# Substitutions in a minibinder against methylated-DNA--protein-cysteine methyltransferase

The target was methylated-DNA--protein-cysteine methyltransferase from Actinomycetota.

Target sequence: MILDAATVIDSPIGDIFIGLKSWSLVTVEILTDAHKRSSFSSTSGDLEILDEAQKQIAEFFSGNRDSFELPISVAGTAFQMAVWKEIEKLKKGRVLSYGEIARAIGSPMAARAVGAAVGANPLPLIIGCHRVLGSNSKITGYSGGKGLETKRWLLWHENIEYKN

Starting binder sequence: MTREELEREIRRLQAEIARLQAEFKRTRAVYWGLFERGEATPEHKREFIRIWAETSAAVMRLQAEIQELERQLRAL

The predicted pose of the binder on its target:
Amino acid sequence: MILDAATVIDSPIGDIFIGLKSWSLVTVEILTDAHKRSSFSSTSGDLEILDEAQKQIAEFFSGNRDSFELPISVAGTAFQMAVWKEIEKLKKGRVLSYGEIARAIGSPMAARAVGAAVGANPLPLIIGCHRVLGSNSKITGYSGGKGLETKRWLLWHENIEYKN
Amino acid sequence: MTREELEREIRRLQAEIARLQAEFKRTRAVYWGLFERGEATPEHKREFIRIWAETSAAVMRLQAEIQELERQLRAL
Repeated sequence: MILDAATVIDSPIGDIFIGLKSWSLVTVEILTDAHKRSSFSSTSGDLEILDEAQKQIAEFFSGNRDSFELPISVAGTAFQMAVWKEIEKLKKGRVLSYGEIARAIGSPMAARAVGAAVGANPLPLIIGCHRVLGSNSKITGYSGGKGLETKRWLLWHENIEYKN
Repeated sequence: MTREELEREIRRLQAEIARLQAEFKRTRAVYWGLFERGEATPEHKREFIRIWAETSAAVMRLQAEIQELERQLRAL
């Protein structure tokens, strides 16, 4: 994918890469210390959107924002997008299980497939996939940053109880 | 300001941003070490977030100064 603009911001969980295309956020990547990305911008309008994203992420980590209000554009299968839409409904401090998502999207037997869709989330943090837990609040995988350690940190930040 | 003065000030501000970011990365490593060892307390989290928020605000202010100086430089 060719981006119109991107930024890298510091955060408590590592550097965060944010990419913009067609006036919408299309990718977020929580980076490890060994992984580097560059910032660039095509227009001042693109920069304004990235600046707003940086502001809202800062408010989230400071405890002053429960949900994001940013222009996003995600592409995926109908199943993936249904899963991500259920996750978008979650506010800070709230959780869903994979089974609950499966039932909510009308595919009650598909919890394993829901897990795959959760892991394919192109906008971690903004679409709060770290808030999805297994049965009995068991923590499972995470695709970004340091993996499960990053997920554990985010859950701790939001005061969400989970089981290892 | 002359072109040379603007360019020098931009470089100074960029160097200060790099210093702040490097310092924060060292602090982050310390707090993450505590977290990974299961030694981080709610007070550690509050202090870490405070340090990050102060660093982030300082970097943002410096970035805004650079953007304004770059605008002035383009107007020359």

All structures and binding effects were computational predictions, with no experimental measurements behind them.

## Phe35Tyr

Under Phe35Tyr, predicted binding was essentially the same as for the starting design, which remained the template for further substitutions. On the binder's first helix, Phe35 had packed against target Arg152, Trp153 and Trp156. Tyrosine kept both tryptophans and added a hydrogen bond to the Trp153 backbone, but lost Arg152, with no net benefit.

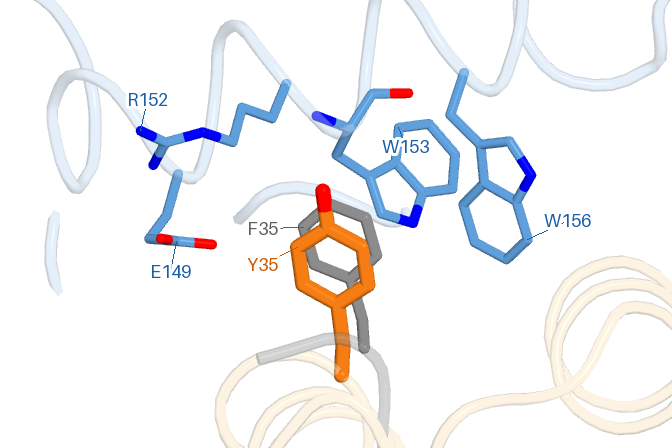
Phe35Tyr near target Glu149, Arg152, Trp153 and Trp156, with the old side chain gray, the new one orange and target residues blue. Each close-up shows one of several predicted models, with close polar atoms joined by dashes; the text follows the consensus of the predictions, so the two can differ.

## Ala53Val

In this model, Ala53Val appeared to leave the binder no better or worse at binding. Ala53, on the second helix, had no stable target contact, and valine only grazed target Ser62, probably too lightly to matter. The template was retained.

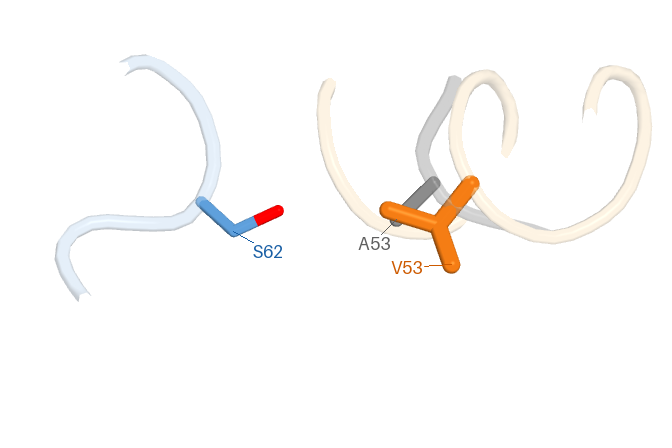
Ala53Val beside target Ser62.

## Arg28Glu and Ile49Val

In the Arg28Glu/Ile49Val mutant, interaction with the target was predicted to be strongly disfavoured, and the template stood. Arg28, on the first helix, had hydrogen-bonded to the target's Ser11 backbone, packed against Pro12 and Gly14, and formed salt bridges with Asp15 and Asp33. Glutamate merely brushed Gly14, and its charge plausibly suited this acidic patch poorly. On the second helix, the shorter Val49 kept target Trp153 but lost Pro12. Either substitution could have contributed.

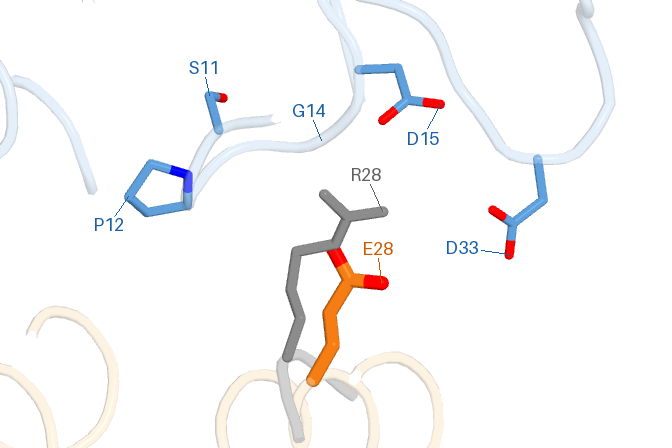
Arg28Glu with target Ser11, Pro12, Gly14, Asp15 and Asp33.

## Trp32Lys and Trp52Gln

Under Trp32Lys and Trp52Gln, predicted binding was far worse, and both were discarded. The mutant could not be placed reliably on the target. Trp32, on the first helix, had hydrogen-bonded to the target's Pro12 backbone and packed against Ile13, Lys146, Glu149 and Trp153. Trp52, on the second, had hydrogen-bonded to the target's Asp10 backbone and covered Ser11, Pro12, Ala58 and Phe61. Flexible polar side chains presumably could not replace these broad rings, although the two effects were not separated.

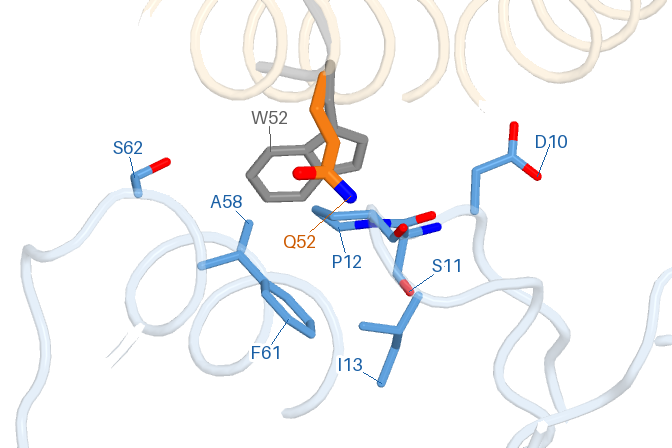
Trp52Gln, overlaid on the template's pose, with target Asp10, Ser11, Pro12, Ile13, Ala58, Phe61 and Ser62.

## Phe48Leu

In this model, Phe48Leu appeared to leave binding much as it was, so the template was kept. Phe48, on the second helix, had packed against target Pro12 and Trp153. Leucine retained only Pro12, and binder Ile49 lost both contacts, while binder Lys45 reached Trp153. A smaller hydrophobic side chain seemed sufficient here.

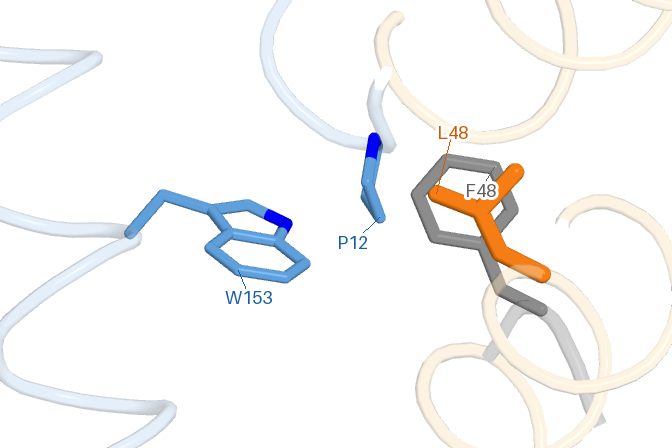
Phe48Leu with target Pro12 and Trp153.

## Glu36Asp and Phe48His

In the Glu36Asp/Phe48His mutant, the predicted interaction was disfavoured, and neither substitution was kept. On the first helix, Asp36 preserved both the salt bridge to target Lys146 and the proximity to like-charged Glu149. His48 packed against target Pro12 and hydrogen-bonded to its backbone, but lost Trp153. Leucine had lost that contact without penalty, so histidine's polarity was a possible cause, though the shorter acid could not be excluded.

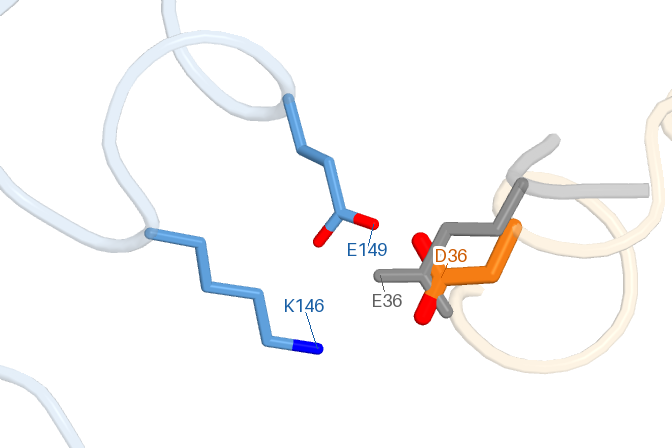
Glu36Asp with target Lys146 and Glu149.

## Trp52Arg

Under Trp52Arg, binding was predicted to be far worse, and the template was unchanged. No dependable bound arrangement emerged, so new contacts could not be assigned. Tryptophan had covered a largely nonpolar surface formed by target Pro12, Ala58 and Phe61, which probably suited a flexible, charged side chain poorly.

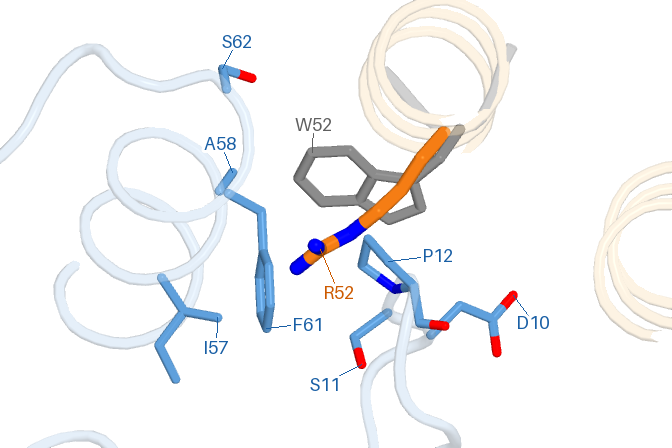
Trp52Arg, overlaid on the template's pose, with target Asp10, Ser11, Pro12, Ile57, Ala58, Phe61 and Ser62.

## Phe35Leu

In this model, Phe35Leu appeared to make little difference to binding and was not adopted. Leucine retained target Trp156 but gave up Arg152 and Trp153. Binder Tyr31 gained a hydrogen bond to Trp153, which may have compensated. Position 35 did not seem to require a ring.

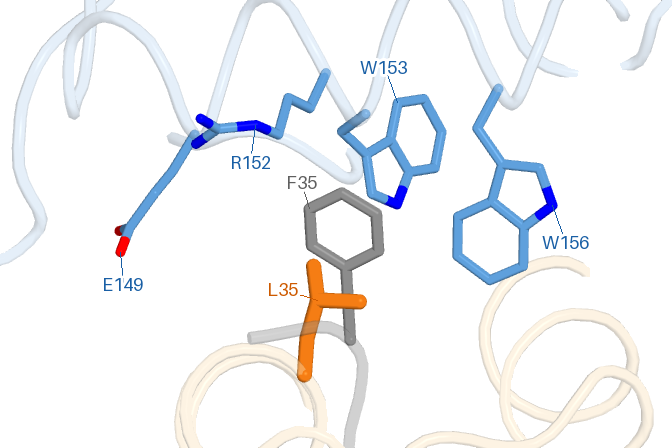
Phe35Leu with target Glu149, Arg152, Trp153 and Trp156.

## Ala40Asn

In the Ala40Asn mutant, the predicted interaction was essentially unaffected, and the template stayed. This residue lay in the loop between the binder's helices. Alanine and asparagine both rested against target Trp156, and the amide found no hydrogen-bonding partner on the target.

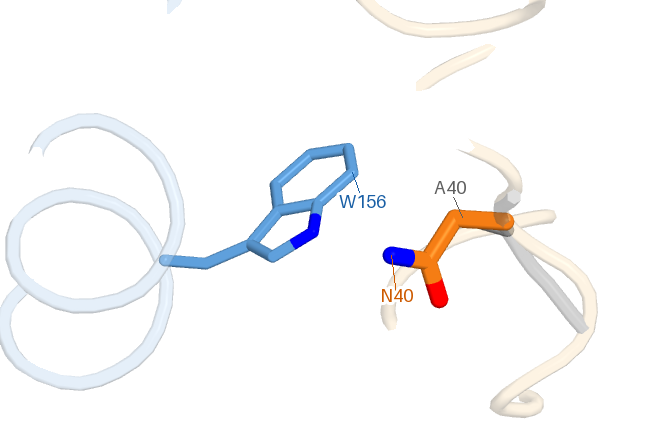
Ala40Asn beside target Trp156.

## Gly33Ala and Gln67Lys

Under Gly33Ala and Gln67Lys, predicted binding was better, and this mutant became the template. On the second helix, Gln67 had only skimmed target Leu47, whereas lysine formed a salt bridge with target Asp51. Binder position 33 made no stable contact in either form, but alanine generally stabilizes a helix relative to glycine. The gain could have reflected either effect or both, and came despite binder Arg28 losing its salt bridge to target Asp33.

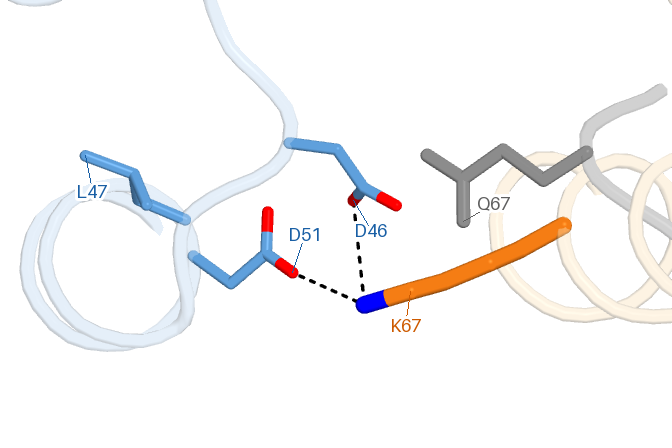
Gln67Lys with target Asp46, Leu47 and Asp51.

## Phe35Glu and Lys45Ile

In this model, Phe35Glu with Lys45Ile appeared to leave the binder far worse at binding, and the pair was dropped. Glu35 lost the packing against target Arg152, Trp153 and Trp156 and sat near Glu149, where repulsion was likely. In the new template, Lys45 on the second helix had packed against target Trp156 and hydrogen-bonded to its backbone and to Asn159. Isoleucine kept only the packing.

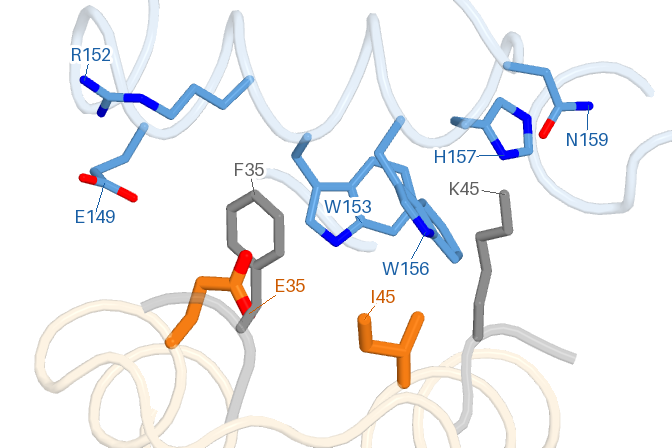
Phe35Glu and Lys45Ile with target Glu149, Arg152, Trp153, Trp156, His157 and Asn159.

## Phe35Tyr and Lys45Ile

In the Phe35Tyr/Lys45Ile mutant, the predicted interaction was about level with that of the template, which was retained. Tyr35 packed against target Trp153 and hydrogen-bonded to its backbone. Ile45 again lacked lysine's hydrogen bonds but contacted target Trp153 and Trp156. Because this mutant differed from the preceding one only at position 35, the comparison implicated glutamate in that large loss.

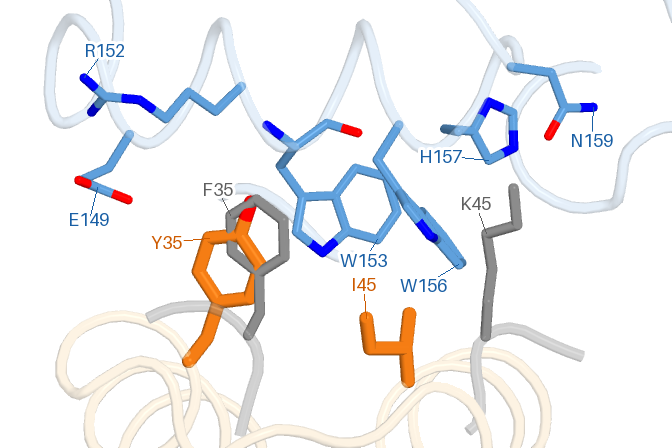
Phe35Tyr and Lys45Ile with target Glu149, Arg152, Trp153, Trp156, His157 and Asn159.

## Arg28Gln

Under Arg28Gln, predicted binding was worse, and arginine was kept. Glutamine hydrogen-bonded to the target backbone at Ser11 and Pro12 but lost arginine's packing against Pro12 and Gly14. In this mutant, the added hydrogen bond apparently did not make up for the lost packing or positive charge.

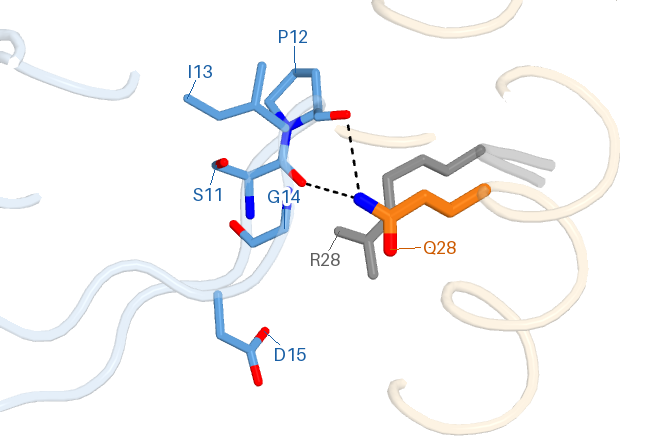
Arg28Gln with target Ser11, Pro12, Ile13, Gly14 and Asp15.

## Trp52Phe

In this model, Trp52Phe appeared to leave the binder better at binding, and the mutant became the template. In the outgoing template, tryptophan had packed against target Asp10, Ser11, Pro12, Ala58, Phe61 and Ser62, with hydrogen bonds to Ser62 and the Ala58 backbone. Phenylalanine kept only the packing against Ser11, Pro12, Ala58 and Phe61. The contacts alone did not explain the gain, but a smaller, wholly nonpolar ring may have fitted this surface more comfortably.

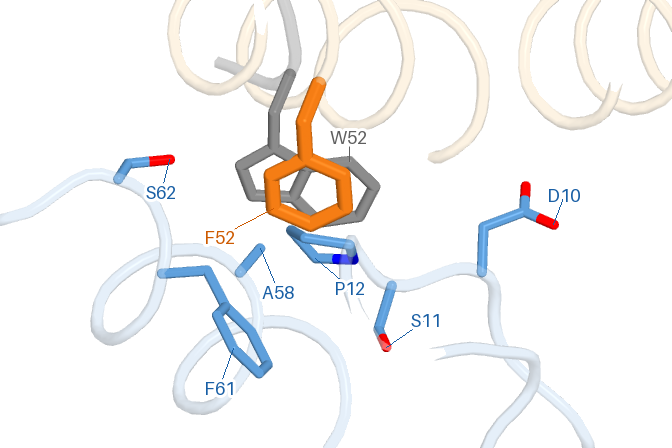
Trp52Phe with target Asp10, Ser11, Pro12, Ala58, Phe61 and Ser62.

## Arg28Ser and Ile49Leu

In the Arg28Ser/Ile49Leu mutant, the interaction was predicted to be largely unaffected, and the template stood. Serine only grazed target Pro12, giving up arginine's packing, its hydrogen bond to Ser11 and its salt bridge to Asp15 in this template. Leu49 kept target Pro12 and Trp153 but lost Ser62 and His157. The contacts did not account for this tolerance, which indicated that Arg28 was dispensable in at least this background.

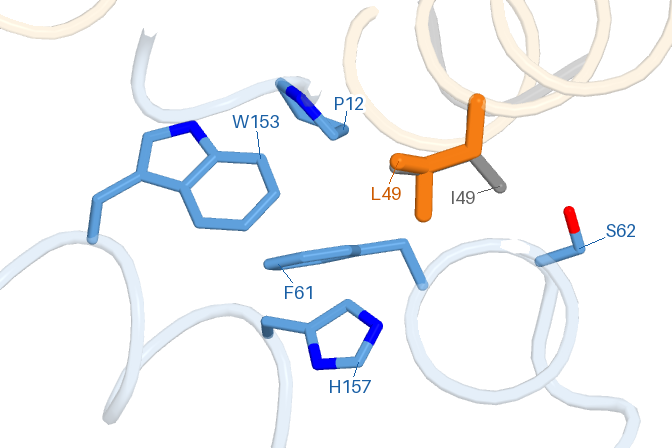
Ile49Leu with target Pro12, Phe61, Ser62, Trp153 and His157.

## Phe35Trp

Under Phe35Trp, predicted binding was about the same, and phenylalanine was retained. Tryptophan preserved the packing against target Arg152, Trp153 and Trp156 and added a hydrogen bond to Glu149. Meanwhile, binder Ala40 lost target Trp156, and binder Lys45 changed hydrogen-bonding partners. The larger ring seemed to redistribute contacts without improving the fit.

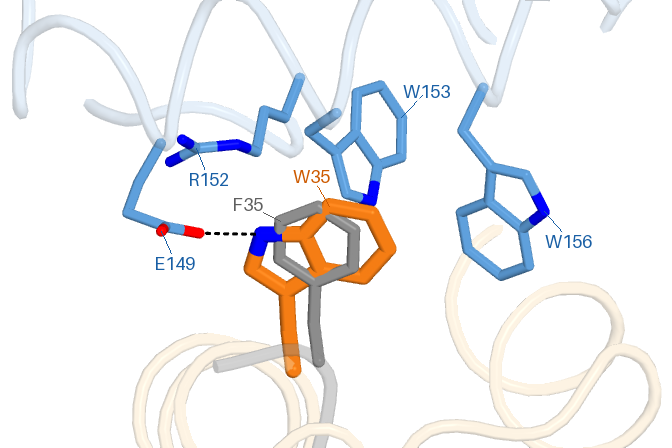
Phe35Trp with target Glu149, Arg152, Trp153 and Trp156.

## Lys45Gln

In this model, Lys45Gln appeared neither to help nor to hinder binding and was not carried forward. Glutamine still packed against target Trp156 but lost the hydrogen bonds to its backbone and to Asn159. As with isoleucine, this suggested that those bonds and the positive charge contributed little.

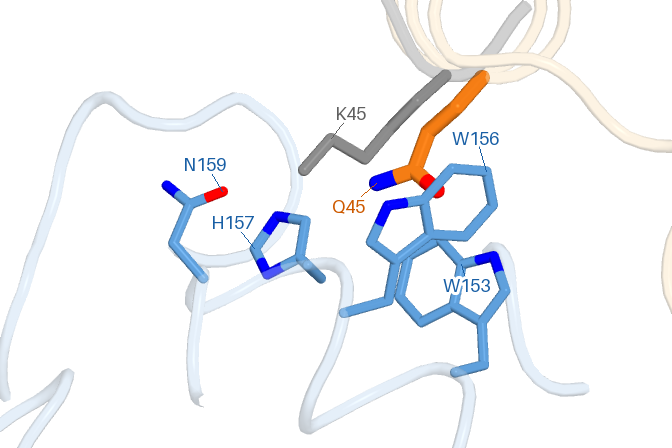
Lys45Gln with target Trp153, Trp156, His157 and Asn159.

## Lys25Arg

In the Lys25Arg mutant, the predicted interaction changed little, and the template was kept. From the first helix, both lysine and arginine formed salt bridges with target Asp10 and Asp15. Either positive side chain seemed to complement these acidic loop residues.

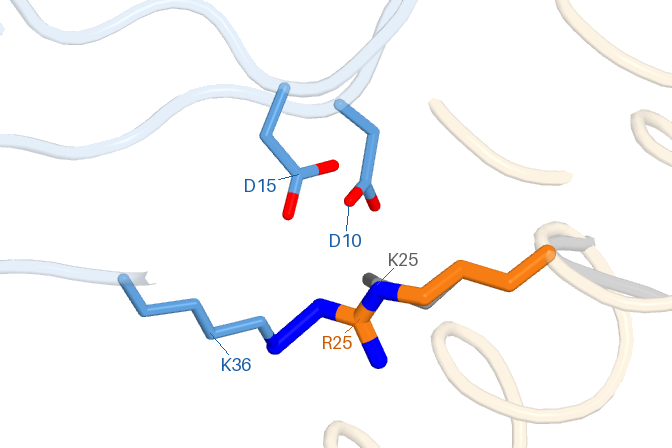
Lys25Arg with target Asp10, Asp15 and Lys36.

## Phe52Met

Under Phe52Met, predicted binding was far worse, and phenylalanine stayed. Methionine kept target Pro12 and Phe61 but lost Ser11 and Ala58, while binder Ile49 shifted from Pro12 to Phe61. Hydrophobicity alone seemed insufficient here, probably because a flexible chain covered the surface less well than a flat ring.

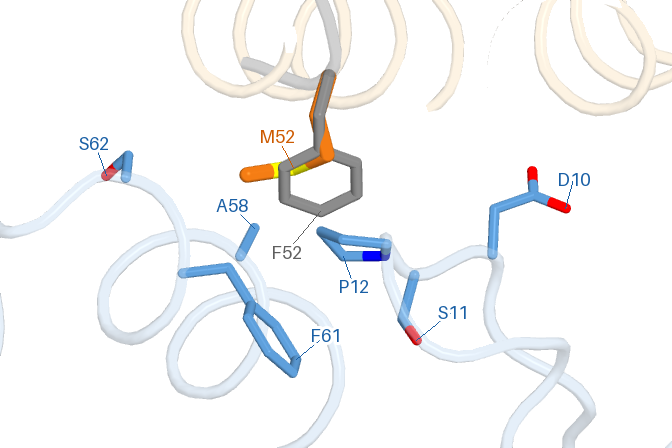
Phe52Met with target Asp10, Ser11, Pro12, Ala58, Phe61 and Ser62.

## Final design

The best design carried Gly33Ala, Trp52Phe and Gln67Lys. It was predicted to bind far better than the starting design, with a confidently modelled interface.

Final binder sequence: MTREELEREIRRLQAEIARLQAEFKRTRAVYWALFERGEATPEHKREFIRIFAETSAAVMRLQAEIKELERQLRAL

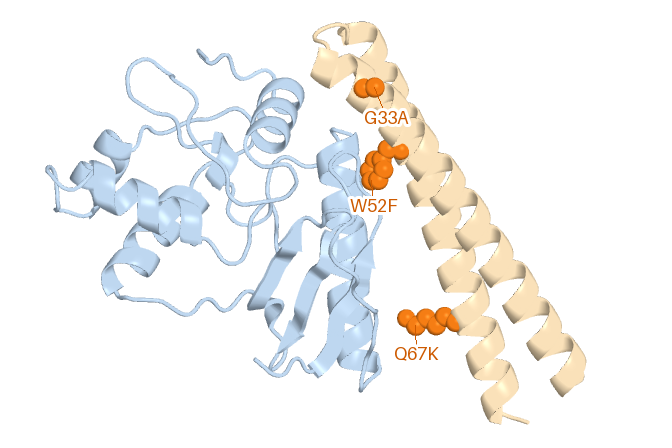
The final complex, with the target pale blue, the binder pale orange and the side chains that differ from the start as orange spheres.

## What the predictions favoured

The predictions favoured a hydrophobic core around target Pro12, Phe61 and Trp153. Binder position 52 called for an aromatic ring, with phenylalanine ahead of tryptophan, and methionine and arginine far behind. Trp32 spanned the target's Pro12 loop and Trp153 helix and seemed worth preserving, although it was never changed alone. Position 35 accepted phenylalanine, tyrosine, tryptophan or leucine, and position 48 accepted phenylalanine or leucine. Ile49 supplied further nonpolar packing.

Around this core, the favoured design paired opposite charges. Lysine or arginine at binder position 25 faced target Asp10 and Asp15, binder Glu36 met target Lys146, and binder Lys67 met target Asp51, though the benefit of Lys67 was not separated from that of Ala33. Arginine was the safest choice at position 28, where glutamine was worse but serine was tolerated alongside Leu49. Positions 40, 45 and 53 tolerated the alternatives tried.

The predictions argued most clearly against removing the ring at position 52 or placing an acid at position 35, near target Glu149. Glu28, Val49, Asp36 and His48 warranted caution, having appeared only in disfavoured pairs. Additional hydrogen bonds did not by themselves improve predicted binding.